Student: The target is a STAS/SEC14 domain-containing protein: MSDTTQKFTVRYDAGSRTLHWRMAGFWNPEDVTAFALAMRAAVEPLGDPTPQMRGLCDSRDFPVQSAEVAQALGHLNRMIQSVRRGPTAIVVGSMMNKLQAERALQSPNLRVFLDMEEARAWLDQHALQ
The starting minibinder is: VDPEALFDLIFALVDQFLPGDDDQDKELRSQVYDTFESFLELYPDDGDISLERLFEDLLKNLKQVFRDNGVSFEDFERRARRSYRESERDQ

Tutor: Every structure and outcome here is computed, with nothing measured in a lab.

Student: Binder Phe39, Leu42 and Asp57 all touch target Met96. Is the Phe39Tyr/Leu42Tyr/Asp57Pro mutant a weaker or stronger partner?

Tutor: Far weaker, the prediction says, with no reliable placement. Proline probably distorts the binder's third helix, though the tyrosines may contribute.

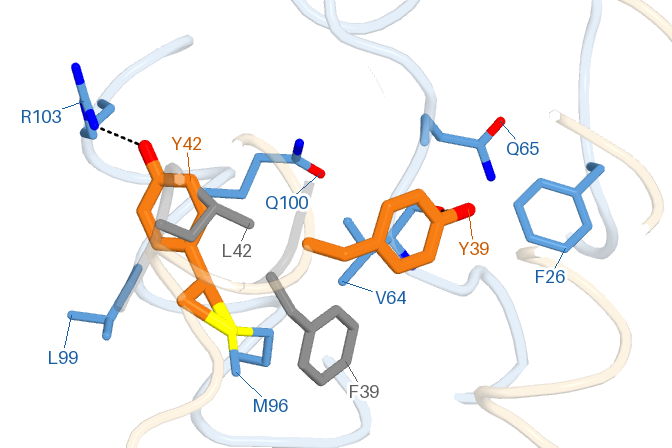
Leu42Tyr and Phe39Tyr, old side chains gray and new orange, with target Val64, Met96 and Arg103 in blue. These views use one predicted model apiece and draw its polar contacts as dashes; a bond that most other predictions lack is treated as absent in the text.

Student: Binder Asp57 hydrogen-bonds to the backbone of target Met95 and Met96, and binder Gln64 touches target Gly25 and Pro63. Does Asp57Phe/Gln64Glu improve binding?

Tutor: No, predicted binding is far worse and the pose uncertain. Phenylalanine cannot make aspartate's hydrogen bonds, a likely cause.

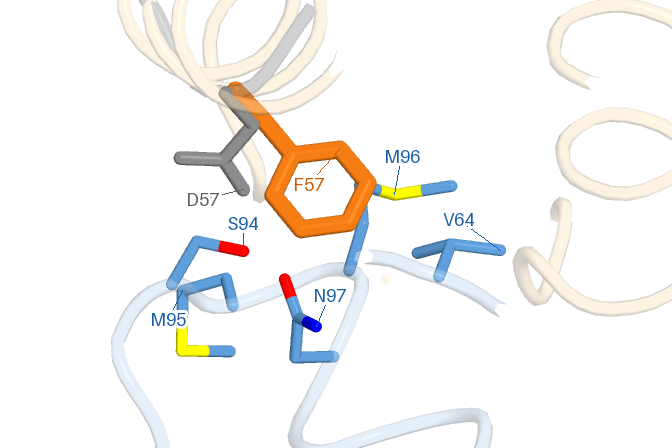
Asp57Phe, overlaid on the parent's pose, near target Ser94, Met95 and Met96.

Student: Binder Glu41's backbone bonds to target Arg103, and binder Asp68 to target Phe26's backbone. Does Glu41Val/Gln64Trp/Asp68Glu give a stronger partner than the parent?

Tutor: No, a weaker one is predicted. Without a dependable pose, the cause stays unclear.

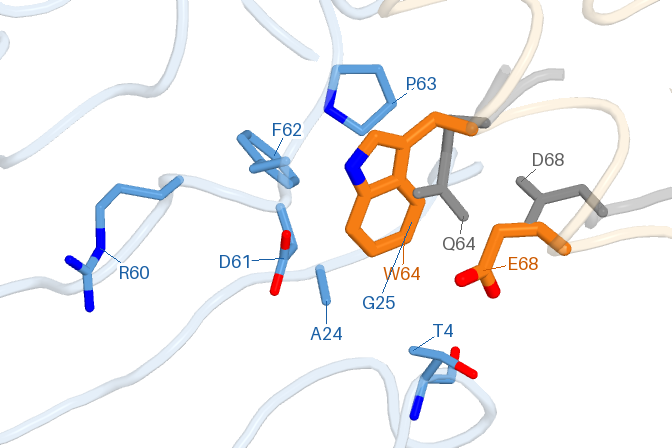
Gln64Trp and Asp68Glu near target Gly25, Asp61 and Pro63.

Student: Binder Leu42 rests against target Val64, Met96, Gln100 and Arg103, and binder Arg53 against target Met95. Would Leu42Met/Arg53Gln disrupt binding?

Tutor: Yes, modelled binding weakens and placement is doubtful. Flexible methionine may fit less snugly, but neither change is isolated.

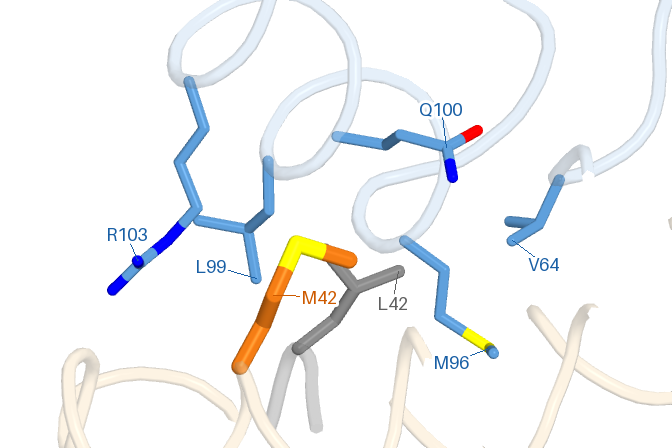
Leu42Met near target Val64, Met96 and Gln100.

Student: Binder Asn61 bonds to target Val64's backbone, binder Arg67 touches target Thr4, and binder Asp46 has no lasting contact. Does Asp46Asn/Asn61Phe/Arg67Lys leave binding intact?

Tutor: No, it badly impairs predicted binding, leaving no clear pose. Losing asparagine's hydrogen bond is a plausible reason.

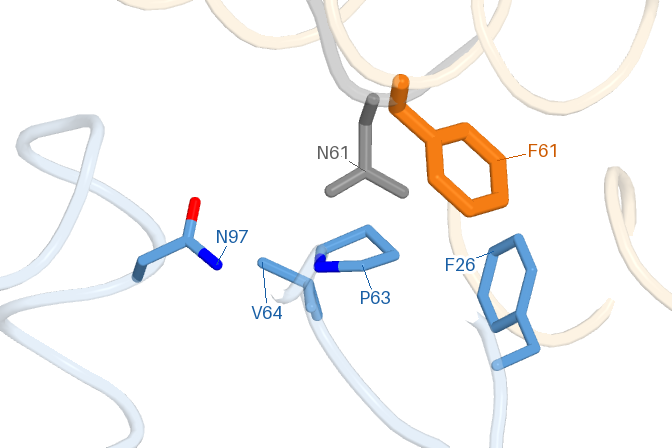
Asn61Phe, overlaid on the parent's pose, near target Pro63 and Val64.

Student: Binder Ile49, in a loop, touches target Met95 and Leu99. Is Ile49Phe/Asn61Ser/Asp68Tyr weaker or stronger?

Tutor: Much weaker in the prediction, and not reliably placed. Serine may be too short, and tyrosine too bulky, to keep the bonds to the target's backbone.

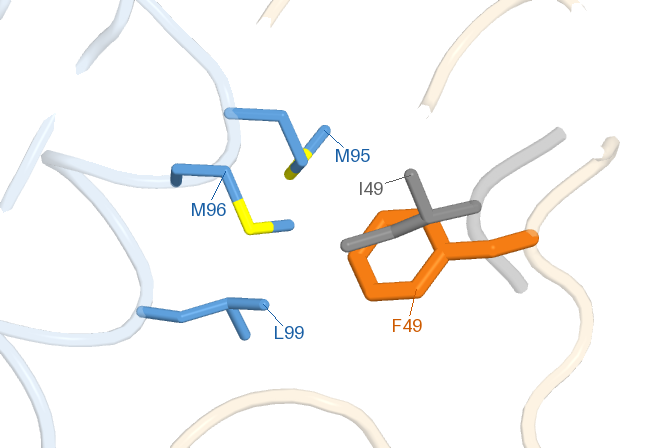
Ile49Phe near target Met95, Met96 and Leu99.

Student: Binder Gln64 and Asp68 meet target Pro63 and Phe26 respectively, while binder Val71 has no regular contact. Does Gln64Leu/Asp68Gln/Val71Tyr bind better?

Tutor: Yes, predicted binding rises sharply, and this becomes the parent. Binder Leu64 lies against target Asp61 and Pro63, and binder Gln68 keeps the backbone bond while touching target Gly25 and Phe26. Binder Tyr71 stays unengaged. Elsewhere, binder Asp34 reaches target Phe26, and binder Asn61 bonds to target Asn97. Better packing on these loops may explain the gain, though no change earns sole credit.

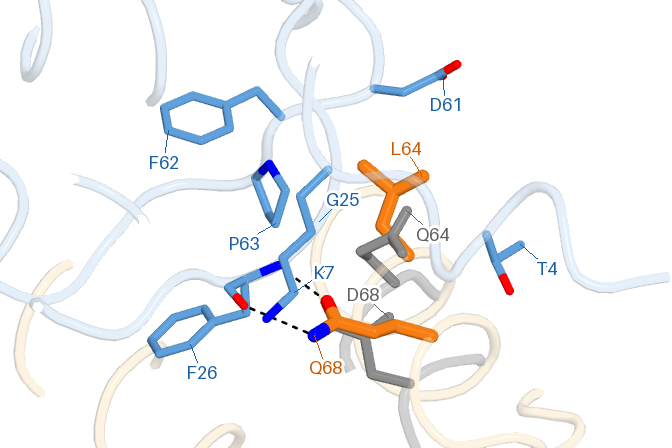
Gln64Leu and Asp68Gln near target Gly25, Phe26, Asp61 and Pro63.

Student: Binder Asp34 and Gln68 now both touch target Phe26. Does Asp34Tyr/Asn61Ile/Gln68His give a stronger partner?

Tutor: No, a far weaker one is expected, with an unresolved pose. Isoleucine cannot reproduce asparagine's bonds to target Val64 and Asn97, which probably matters.

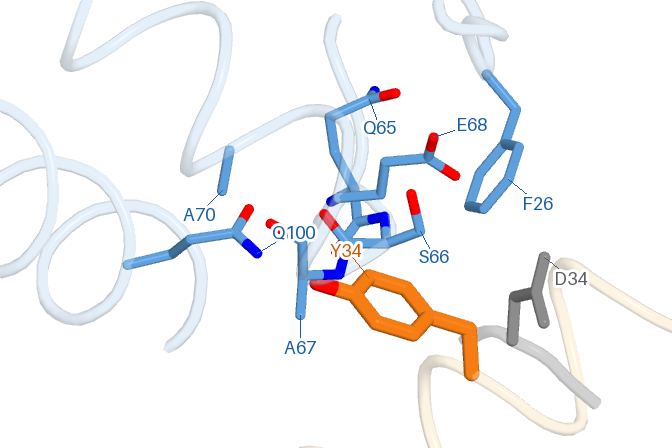
Asp34Tyr, overlaid on the parent's pose, near target Phe26 and Ser66.

Student: Binder Gln31 touches target Phe26, binder Asp57 retains its bonds, and binder Arg67 now lacks a steady contact. Would Gln31Asn/Asp57Tyr/Arg67Asp disrupt binding?

Tutor: Yes, severely, and the prediction offers no trustworthy pose. Aspartate probably caps the target helix beginning at Met95 by accepting bonds from exposed backbone NH groups, a job tyrosine suits poorly.

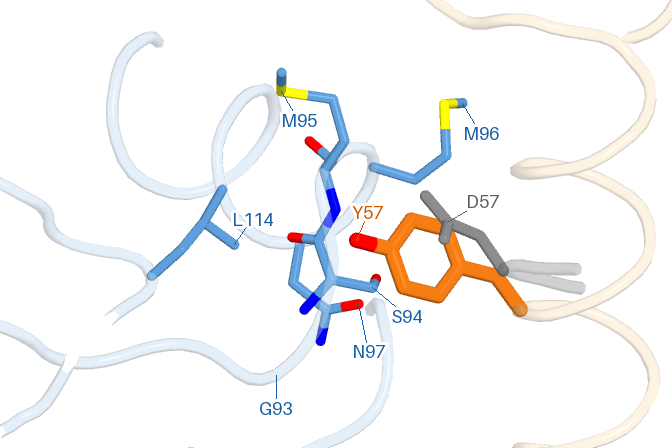
Asp57Tyr, overlaid on the parent's pose, near target Ser94, Met95 and Met96.

Student: Binder Leu42 touches target Val64, Gln100 and Arg103. Does Leu42Glu/Asp57Gln leave binding intact?

Tutor: No, computed binding falls steeply and placement is uncertain. Burying glutamate may be costly, and glutamine, though polar, lacks aspartate's charge and shorter reach.

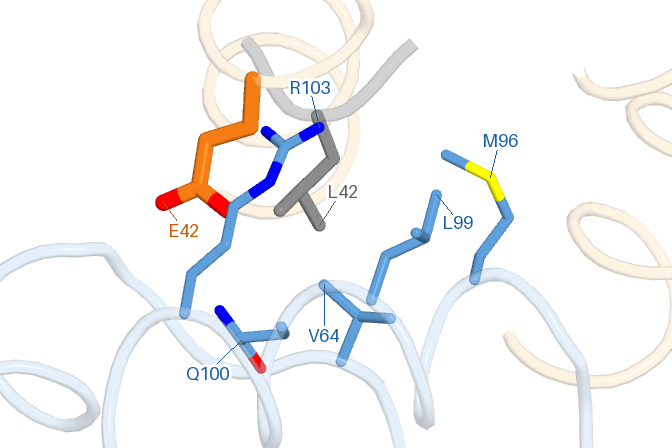
Leu42Glu, overlaid on the parent's pose, near target Val64, Gln100 and Arg103.

Student: Binder Asp34 touches target Phe26 and Ser66, binder Lys60 bonds to target Gly93's backbone, and binder Pro19 has no consistent contact. Is Pro19Gly/Asp34Ala/Lys60Arg weaker or stronger?

Tutor: Stronger, by prediction, so it becomes the parent. Binder Arg60 bonds to the backbones of both target Arg60 and Gly93. Binder Ala34 still touches target Phe26, while binder Arg53 loosens from target Met95. Arginine's extra hydrogen-bond donors may help, though the other changes could too.

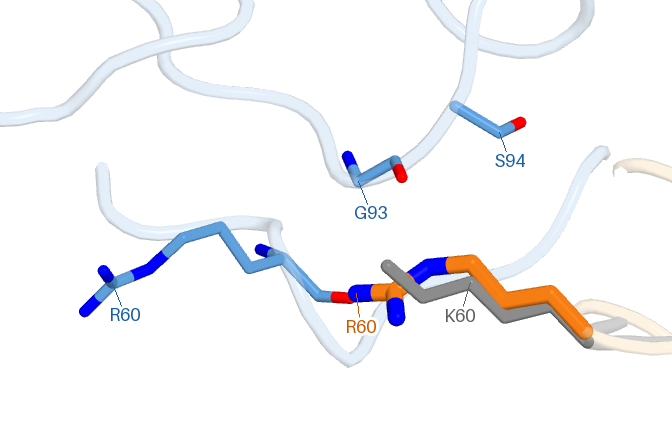
Lys60Arg near target Arg60, Gly93 and Ser94.

Student: Binder Tyr43 only grazes target Met96, and binder Gln24 has no stable contact. Does Gln24Arg/Tyr43Ile improve binding?

Tutor: Yes, predicted binding goes up, and both changes carry forward. Neither residue gains contacts. Binder Pro44 now meets target Leu99, binder Ile49 leaves target Met95 and Leu99, and binder Arg67 loses a salt bridge that the parent makes with target Asp61. These shifts don't clearly explain the gain.

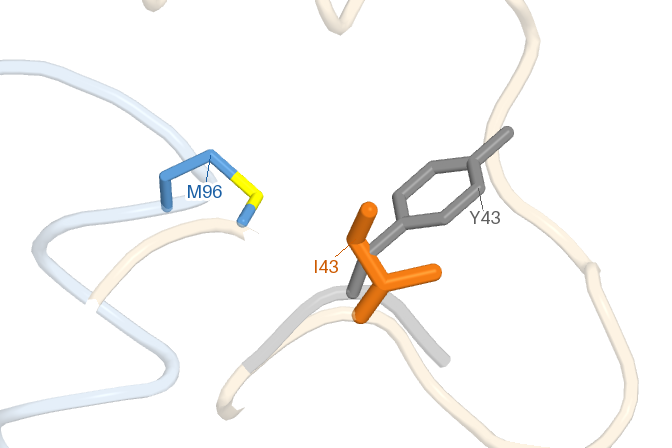
Tyr43Ile near target Met96.

Student: Binder Ser38 bonds to target Gln65's backbone. Does Ser38Leu/Asp57Leu give a stronger partner than the parent?

Tutor: No, a much weaker one is predicted. Both leucines touch target Met96, but the backbone bonds vanish and the binder shifts, pulling its Phe39 and Leu42 off target Val64. Hydrophobic contact apparently cannot replace those bonds.

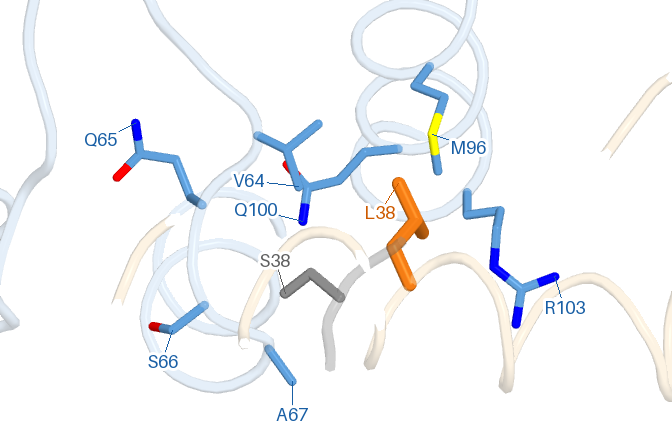
Ser38Leu near target Val64, Gln65, Met96 and Gln100.

Student: Binder Leu42 now also touches target Leu99, while binder Ile43 and Arg53 skim target Met96 and Met95 respectively. Would Leu42Arg/Ile43Val/Arg53Lys disrupt binding?

Tutor: Yes, modelled binding drops greatly, with no settled pose. Arginine would bring charge into a largely hydrophobic patch beside target Arg103, probably unfavorably.

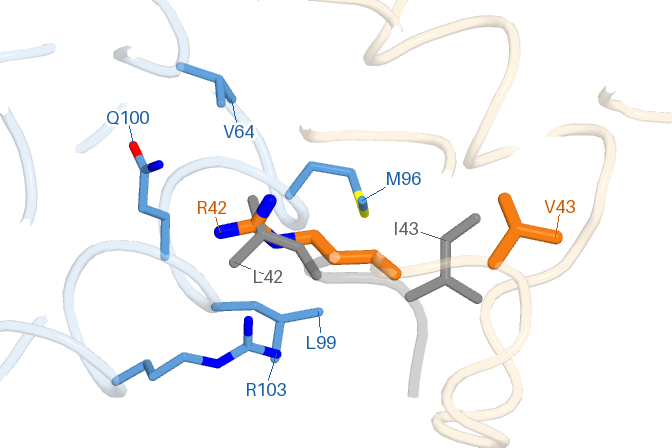
Leu42Arg and Ile43Val near target Val64, Leu99 and Arg103.

Student: Binder Phe39 touches target Val64 and Met96, and binder Leu54 touches that same methionine. Does Phe39Leu/Leu54Met leave binding intact?

Tutor: No, it greatly impairs predicted binding. Binder Leu39 keeps both neighbors, but binder Met54 hardly reaches target Met96. Shape seems to matter here as well as hydrophobicity.

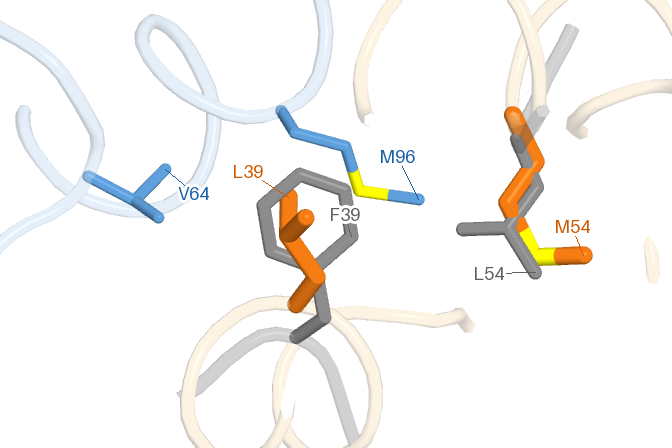
Phe39Leu and Leu54Met near target Val64 and Met96.

Student: Binder Ile43 and Leu54 adjoin target Met96, and binder Leu64 touches target Asp61 and Pro63. Is Ile43Val/Leu54Tyr/Leu64Val weaker or stronger?

Tutor: Weaker, the prediction suggests. Binder Val43 loses its faint contact, binder Tyr54 still meets target Met96, and binder Val64 trades target Asp61 for Gly25. The smaller valines may pack less fully.

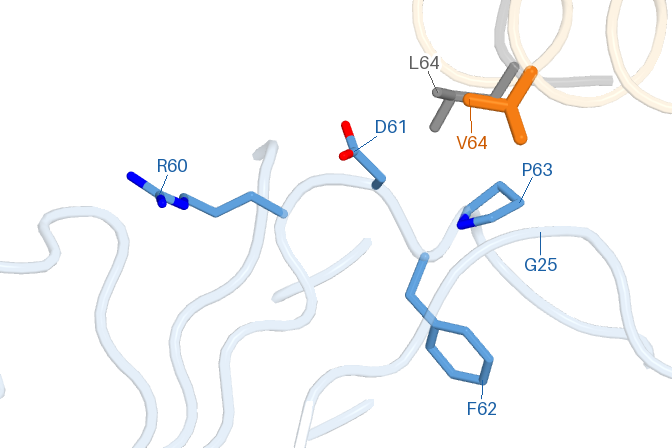
Leu64Val near target Gly25, Asp61 and Pro63.

Student: Which design is best overall?

Tutor: The one carrying Pro19Gly/Gln24Arg/Asp34Ala/Tyr43Ile/Lys60Arg/Gln64Leu/Asp68Gln/Val71Tyr, with a confidently modelled interface and far better predicted binding than the start: VDPEALFDLIFALVDQFLGGDDDRDKELRSQVYATFESFLELIPDDGDISLERLFEDLLRNLKLVFRQNGYSFEDFERRARRSYRESERDQ

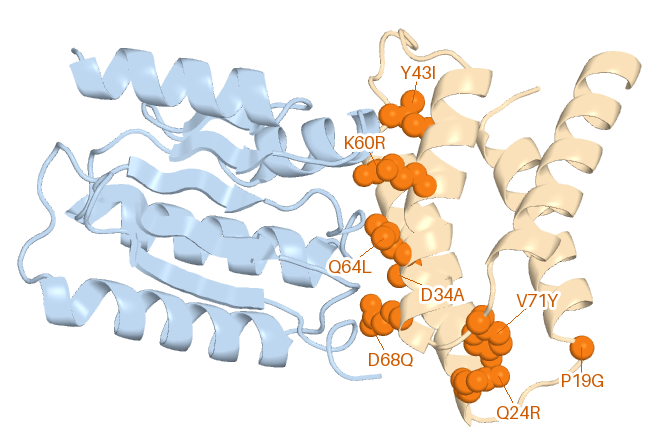
The final complex, target pale blue and binder pale orange, with changed side chains as orange spheres.

Student: What does this target want from a binder?

Tutor: The predictions favor polar side chains that bond to the target's backbone: binder Asp57 to target Met95 and Met96, binder Asn61 to target Val64, binder Ser38 to target Gln65, binder Gln68 to target Phe26, and binder Arg60 to target Arg60 and Gly93. They also favor closely fitted hydrophobic residues, with binder Phe39, Leu42 and Leu54 over the target's Val64, Met96 and Leu99 patch, and binder Leu64 against target Pro63.

Because the changes come in groups, individual roles are inferred. Still, the predictions argue against replacing binder Asp57 or Asn61, putting charge at binder position 42, or reshaping that hydrophobic cluster, even conservatively.